Designing a minibinder for a Bacteroides DUF5041 protein

The target is a DUF5041 domain-containing protein from Bacteroides, possibly just one domain of it: MLCLCVVAGIADAQEKKSQVIQSEPQLEDIYNVLEAMDIHMFRFELKEFLNKVYTVTAYMDEYENGKSPKQVHNIRLGKNIQSLNAVPEEHRQAFREIKHIPEGKNEWENIKEMSIYLRKSNDSTSVCTINVPGTMKGGAPLKLQAIEKYHSYIYYPCLFKFQPIQDTDHLKIPLILYGSAWLDKQHDIIRFCGEREIDPEMKAEILKDIPHYFVIGIELKAEKE

The starting binder has this sequence: GLRRKKENDTIIFIIDTTSDDDGNDYRIEVYVNDDSIYFIAYKLIDGEYIKISEYNESGVPKEHQKAFIKPQLKNTYGVTEDYDFDLD

Structure prediction before any mutation:
Amino acid sequence: MLCLCVVAGIADAQEKKSQVIQSEPQLEDIYNVLEAMDIHMFRFELKEFLNKVYTVTAYMDEYENGKSPKQVHNIRLGKNIQSLNAVPEEHRQAFREIKHIPEGKNEWENIKEMSIYLRKSNDSTSVCTINVPGTMKGGAPLKLQAIEKYHSYIYYPCLFKFQPIQDTDHLKIPLILYGSAWLDKQHDIIRFCGEREIDPEMKAEILKDIPHYFVIGIELKAEKE
Amino acid sequence: GLRRKKENDTIIFIIDTTSDDDGNDYRIEVYVNDDSIYFIAYKLIDGEYIKISEYNESGVPKEHQKAFIKPQLKNTYGVTEDYDFDLD
């Protein structure tokens, strides 16, 4: 006695129906929100500097045509590697638990990455926020300058080029150039720096055209003992 | 110097210092609660203290809180003075 198998369920394919399917937002959707809010976010990996103990400081230098550069902010981030030796012996186990230091380790990696956010807080001020996950969050205001004639404050960030650096006891590494747009008087148009990356020696000709900019970076100073 | 306040169950330390690195005046506030320690640093700019950094550590048992403050101040804020942080 043969059993017949009947295939069913094809009728819906012949009468093609379409529906909207809601799905979860993706990472690119979050970037679109940040762009809509004019928030510029950068992340830097600093693990390669964990070859020695550095005190790390974030700096912000201001450049203005016709003036010497000026450091407007200096934010200490702390040591990139920390030791339990600085903790009194009776408290070390509690620190180990608080800092999640594995048994057998006497040090932890305090600074191995950082994020920098740039956003306007009002028409003429931006805030540079620095986040070191699990360690600290800092920030400072940056006073902007208007484009001549236009009373508009338009700034764009671009990255410096990152090249291998010989490890010394004192490193100063520029990360972000945050520069004003400007009026090109010859062509009566608004221009801005279109470079994808700036040479860290800061000799590019375009830098002479930017009337006001900030350089945001890190300074690493090795401990002598 | 160091100033101390107590408001309800919170002990507040206020440290006014001048940085040897840049000559600027800073204020660090330390808020100590049941099991947390919160640090806020300010820089004096044009007569006004502007918040420049913060850090919170939760889960610090009371008997260990005093020992946590000094290393954190030295490491993160460069405070070299050996203050006594009275939590009683």

Every structure and binding outcome described here is predicted by computation, and none is measured.

What happens when the binder takes K51Q, H64S and N75E? Computed binding stays about level, so the starting design remains the reference. In the binder's helix, Ser64 keeps the histidine's hydrogen bond to target His91 but no longer reaches Ala94. Glu75 trades a hydrogen bond to the backbone of target Lys79 for a salt bridge with that residue. Strand position 51 only grazes the target either way.

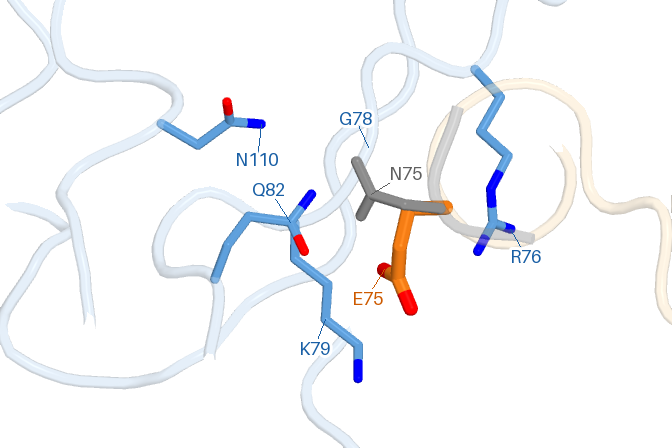
N75E beside target Arg76, Lys79 and Gln82, with the old side chain gray, the new one orange and the target's residues blue. The close-ups each come from a single predicted structure, whose polar contacts are dashed; the discussion ignores those that don't recur across predictions.

How does the binder respond to D20E and P71F? Computed binding goes up, and this mutant becomes the reference. In the binder's helix, Pro71 hardly reached target Ala86, whereas Phe71 nestles among Gln82, Ala86, Val87, Phe95 and Trp108. Loop position 20 has no lasting contact before or after. Burying an aromatic ring in this largely hydrophobic pocket probably explains the gain, though neither mutation is tested alone.

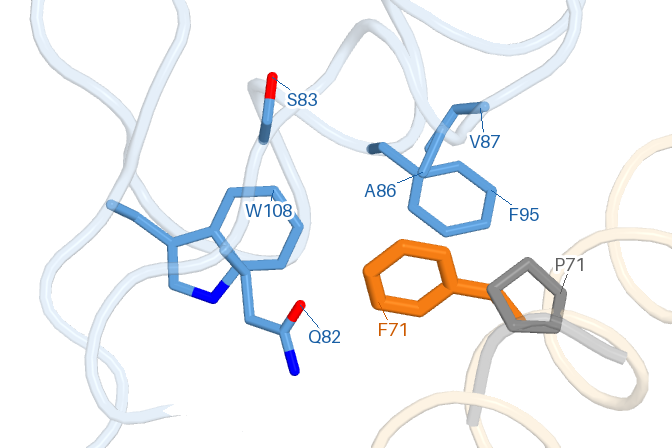
P71F among target Gln82, Ala86, Val87, Phe95 and Trp108.

What do Y55F, A67I and F71W do together? The predicted effect is negative, and they are dropped. Lacking the tyrosine hydroxyl, the binder's strand residue Phe55 loses the hydrogen bond to target Lys99, and its contact with Met136 goes too. In the helix, Ile67 adds target Pro88, while Trp71 meets the same residues as phenylalanine did. The missing bond or crowding by the larger side chains could be responsible.

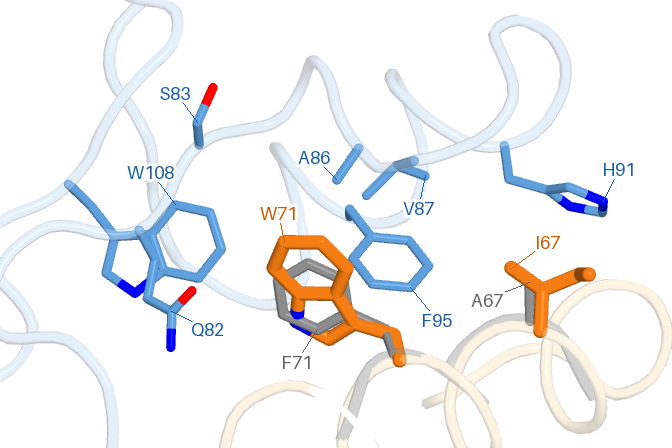
F71W and A67I near target Val87, His91, Phe95 and Trp108.

How do S53W and N75T fare? Computed binding goes down. The binder's small strand residue Ser53 only skimmed target Met136, Lys137 and Gly138, while Trp53 leans on Met136. Thr75 stays against target Gln82 but loses the backbone hydrogen bond to Arg76. Tryptophan may be too bulky where binder and target strands pair, and threonine is a poor helix former.

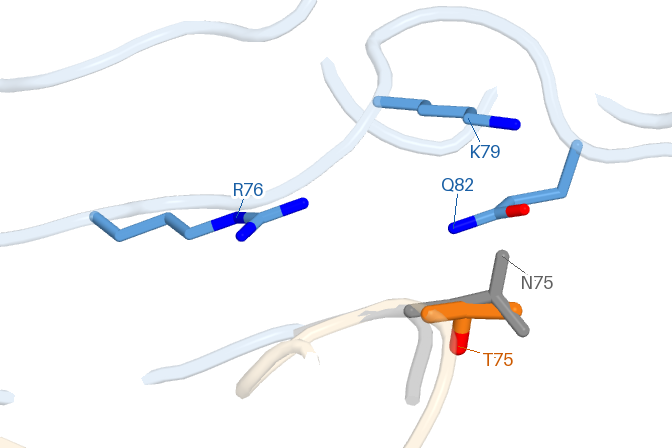
N75T beside target Arg76, Lys79 and Gln82.

What comes of E57R with E63Q? The pair has a negative predicted effect. On the binder's strand, Arg57 keeps the glutamate's contact with target Ile98 and adds a hydrogen bond to its backbone. Helix position 63 stays at the fringe of target His91. The contacts show no loss, but placing a positive charge near target Lys99 is a plausible cost.

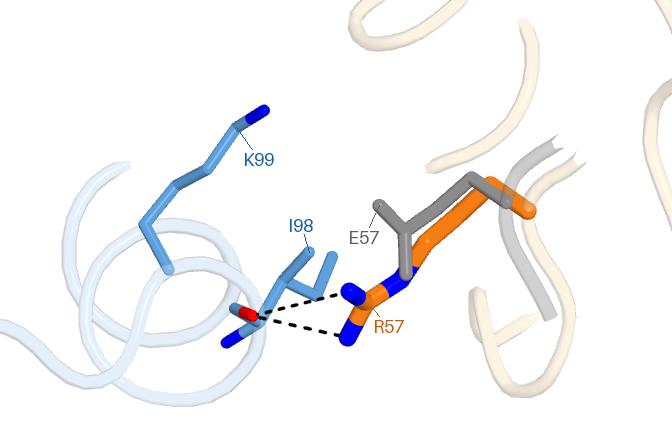
E57R next to target Ile98 and Lys99.

What is the effect of I45V and V60L? Computed binding goes up, and both join the reference. In the binder's loop, Val60 touched target Ile98, and the longer Leu60 spans Ala94 as well, which may cover this hydrophobic helix face better. Strand residue Val45 gives up a faint contact with target His73, while the binder's Asp22, Tyr26 and Lys43 gain hydrogen bonds to target Asn74. Either mutation could contribute.

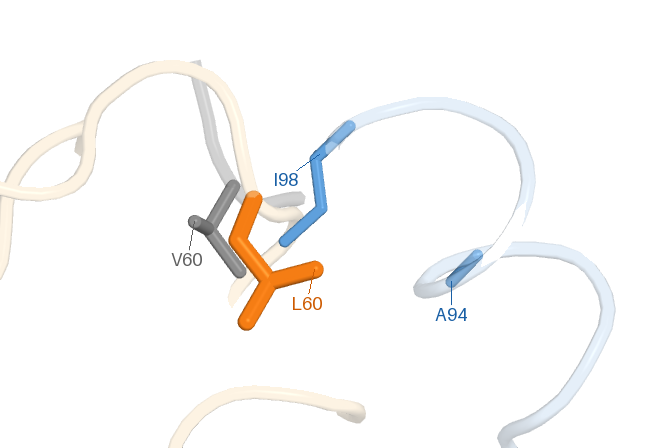
V60L against target Ala94 and Ile98.

Do N75W and G78P make a difference? Computed binding hardly moves, and the reference stands. The binder's Trp75 lies against target Lys79 and Ala86, replacing the asparagine's contact with Gln82 and backbone hydrogen bond to Arg76. Loop residue Pro78, like the glycine, merely brushes target Arg76. Position 75 seems able to accept quite different chemistry.

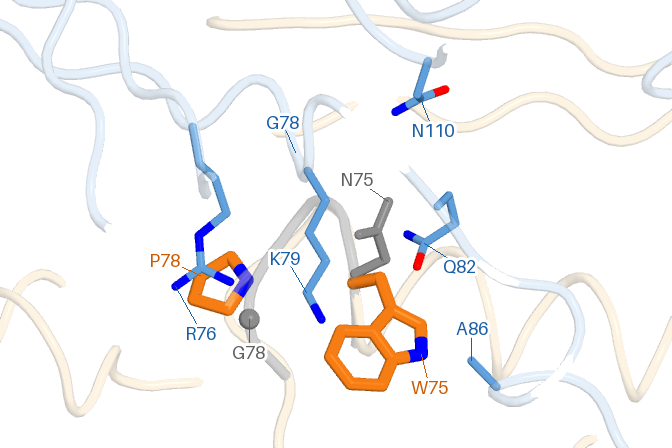
N75W and G78P near target Arg76, Lys79, Gln82 and Ala86.

Where do I52L and E63Y lead? The predicted effect is neutral, so neither is kept. The binder's Leu52 preserves both the contact with target Ile75 and the backbone pairing with Gly139, as suits a conservative swap. Tyr63 now rests on target His91 and hydrogen-bonds to Glu90. However, the binder's Phe71 slips off target Ala86 and Asn75 loses its bond to Arg76, perhaps offsetting the additions.

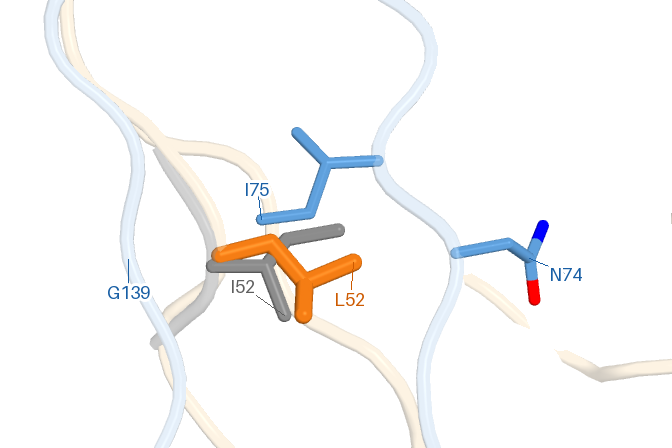
I52L beside target Asn74, Ile75 and Gly139.

What follows from S53N and A67F? Together they send computed binding down. The binder's Asn53 touches target Met136 just as serine does in the reference. Phe67 extends the alanine's contact with target His91 to Val87, Pro88 and Phe95, but the hydrogen bonds from binder Asp22, Tyr26 and Lys43 to target Asn74 disappear. The larger side chains may shift how the binder sits.

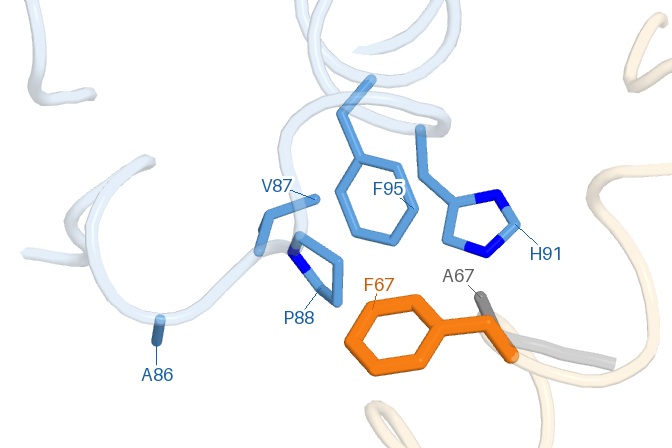
A67F among target Val87, Pro88, His91 and Phe95.

How about S53H paired with F71Y? The predicted effect is negative. The binder's His53 still meets target Met136. Tyr71 hydrogen-bonds to target Gln82 and keeps Val87, Phe95 and Trp108, but loses Ala86, and the bonds to target Asn74 vanish. A hydroxyl may fit this pocket poorly, or position 53 may lack room for a ring.

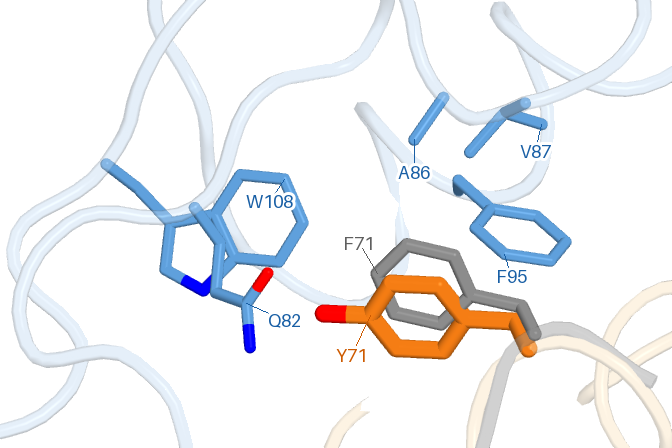
F71Y among target Gln82, Ala86, Val87, Phe95 and Trp108.

What happens with S53N and Y55W? Computed binding goes down with this pair. The binder's Asn53 stays on target Met136. Trp55 adds target Gly134 to the tyrosine's contacts with Thr135 and Met136, but forfeits the hydrogen bond to Lys99. Phenylalanine lost that bond too, suggesting that the hydroxyl matters, although Asn53 may share the blame.

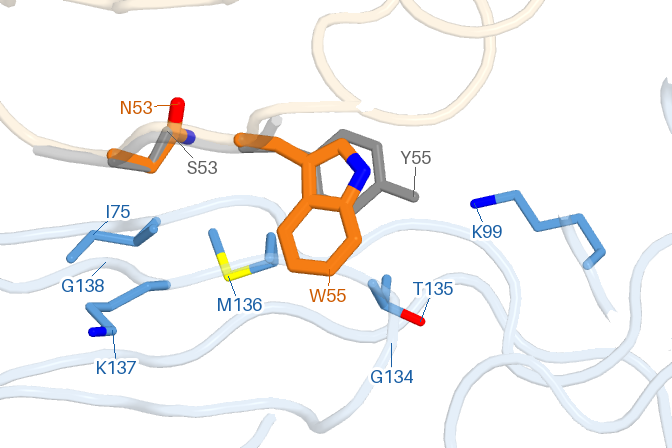
Y55W and S53N near target Lys99, Gly134, Thr135 and Met136.

What does the binder make of E57Y and K74E? Their predicted effect is negative. The binder's Tyr57 still lies against target Ile98 but cannot form the salt bridge to Lys99 that Glu57 makes in the current reference. Helix residue Glu74 gains a backbone hydrogen bond to target Arg76, while the bonds to target Asn74 are lost. As with arginine at 57, the result suggests that an acid suits this spot.

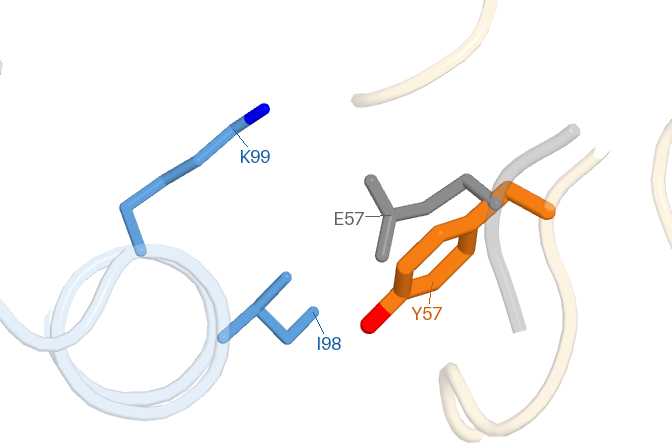
E57Y next to target Ile98 and Lys99.

How do N24F, A41Q and S58K play out? Computed binding goes up, making this mutant the reference. The binder's strand residue Asn24 only grazed target Asn74, whereas Phe24 lies across Gln71 and Val72. Binder Lys43 moves its hydrogen bonding from target Asn74 to His73 and the Val72 backbone. Positions 41 and 58 make no lasting target contact, so the new ring is the likeliest contributor, though it is not tested alone.

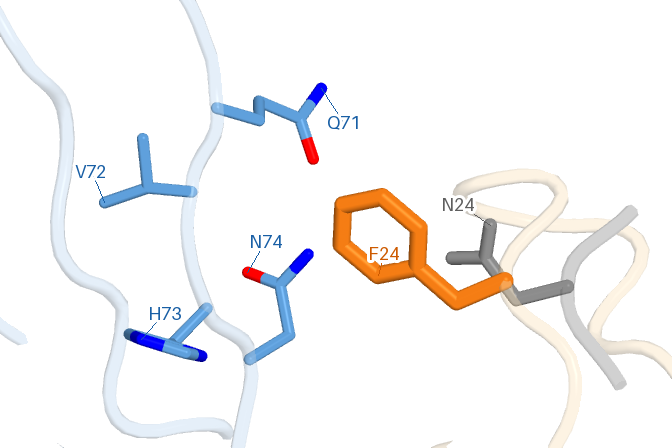
N24F beside target Gln71, Val72, His73 and Asn74.

What is the result of Y26S and E54W? Computed binding goes down. The binder's Trp54 retains the backbone pairing with target Lys137 and adds contact with Lys137 and Gly138, but replaces an acid near that lysine. Ser26 loses the tyrosine's light touch on target Asn74, and binder Phe24 leaves target Gln71 and Val72. Tyr26 may help hold that neighboring ring in place.

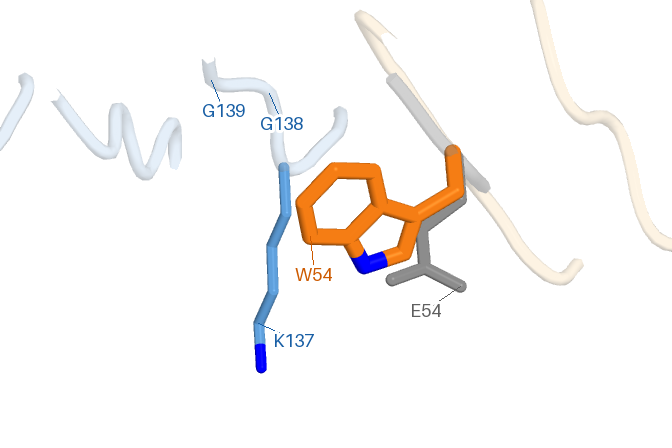
E54W along target Lys137, Gly138 and Gly139.

Do L60F and E63M change anything? Computed binding is essentially unchanged, and the reference is retained. The binder's Phe60 keeps target Ile98 and exchanges Ala94 for Phe95, while binder Glu57 and Phe68 lose touch with Ile98. Met63 remains marginal to target His91. The ring appears to redistribute the hydrophobic contact without improving it.

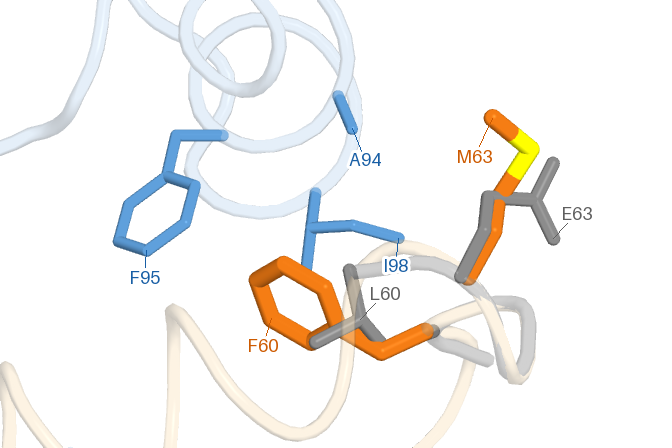
L60F and E63M near target Ala94, Phe95 and Ile98.

What do L60G, F71W and T76V bring? The predicted effect is strongly negative. With no side chain, the binder's Gly60 abandons target Ala94 and Ile98. Trp71 loses target Ala86 and Val87, and binder Phe24 comes away from the target. Helix residue Val76 keeps the backbone hydrogen bond to target Arg76. Disturbing several hydrophobic anchors at once probably explains the size of the drop.

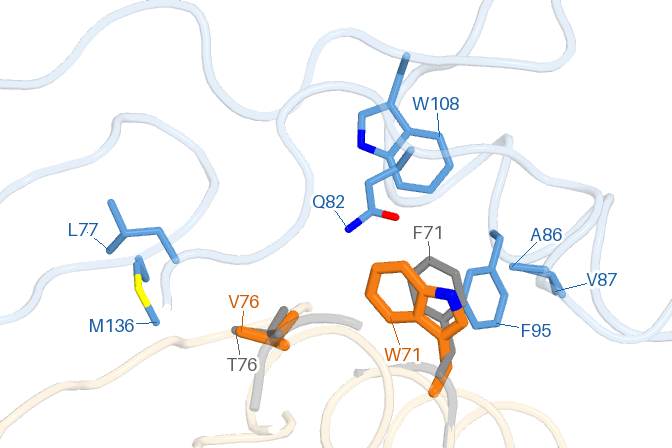
F71W and T76V near target Leu77, Gln82, Phe95, Trp108 and Met136.

How does the binder handle S53D and F68L? Computed binding goes down sharply. In the binder's helix, Phe68 bridged target Phe95 and Ile98, but Leu68 reaches only Phe95. Asp53 keeps the contact with target Met136 while putting a charge against that nonpolar side chain. Binder Phe24 also loses its contacts. Both mutations plausibly hurt, and their shares cannot be separated.

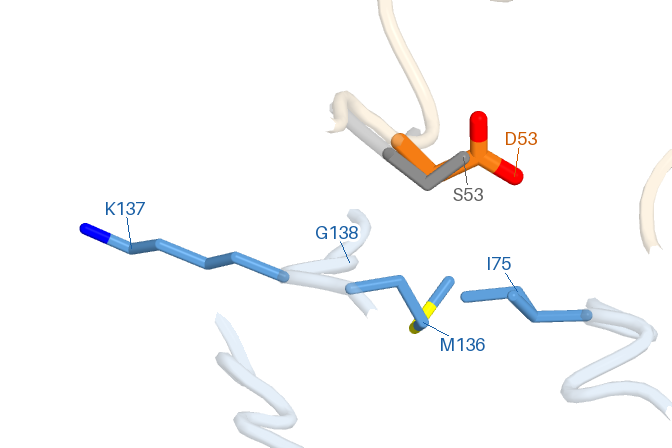
S53D beside target Ile75, Met136, Lys137 and Gly138.

What happens under I50H, E57R and F68V? Computed binding goes down by a wide margin. The binder's strand residue His50 loses the isoleucine's hold on target Pro141. Arg57 breaks the salt bridge to target Lys99 and scarcely reaches Ile98, while Val68 keeps Phe95 but lets go of Ile98. New hydrogen bonds to the backbone of target Gly134 and Thr135 apparently cannot compensate.

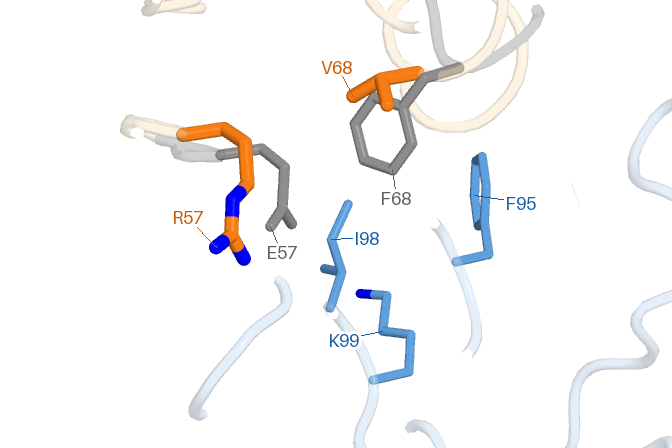
E57R and F68V near target Phe95, Ile98 and Lys99.

The best design overall carries D20E, N24F, A41Q, I45V, S58K, V60L and P71F. Its computed binding is far above that of the start, and its interface is predicted with confidence: GLRRKKENDTIIFIIDTTSEDDGFDYRIEVYVNDDSIYFIQYKLVDGEYIKISEYNEKGLPKEHQKAFIKFQLKNTYGVTEDYDFDLD

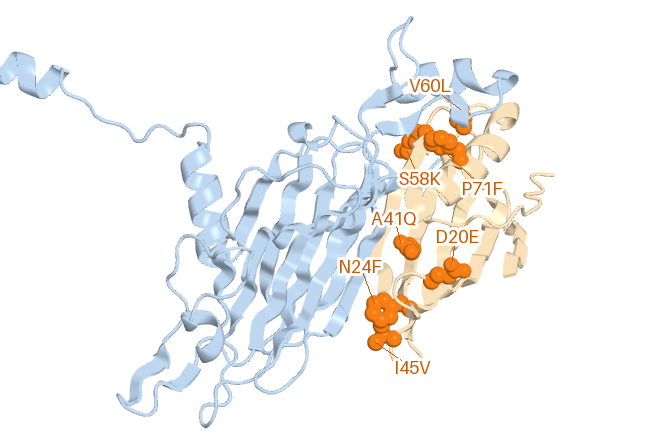
The whole final complex, with the target pale blue, the binder pale orange and side chains that differ from the start as orange spheres.

The predictions favor a binder that covers the target's hydrophobic patches with well-fitted side chains. That means phenylalanine at binder position 71 for the pocket around target Val87, Phe95 and Trp108, at 68 for Phe95 and Ile98, and at 24 for Gln71 and Val72. Leucine or phenylalanine at binder position 60 covers target Ile98, and binder Ile50 covers target Pro141.

They also favor backbone pairing of binder residues 52 and 54 with target Gly139 and Lys137, with a small serine at 53 between them. Binder Tyr55 and Glu57 offer a hydroxyl and a negative charge to target Lys99, while binder Asp22 and Lys43 hydrogen-bond along the target strand from Val72 to Asn74. Binder positions 63 and 75 look more tolerant.

The changes to avoid, judging from mutants that always combine mutations, are enlarging binder Ser53, Ala67 or Phe71, shrinking Leu60 or Phe68, and replacing Tyr55 or Glu57. Extra contacts alone often leave computed binding level or lower, especially when existing ones are displaced.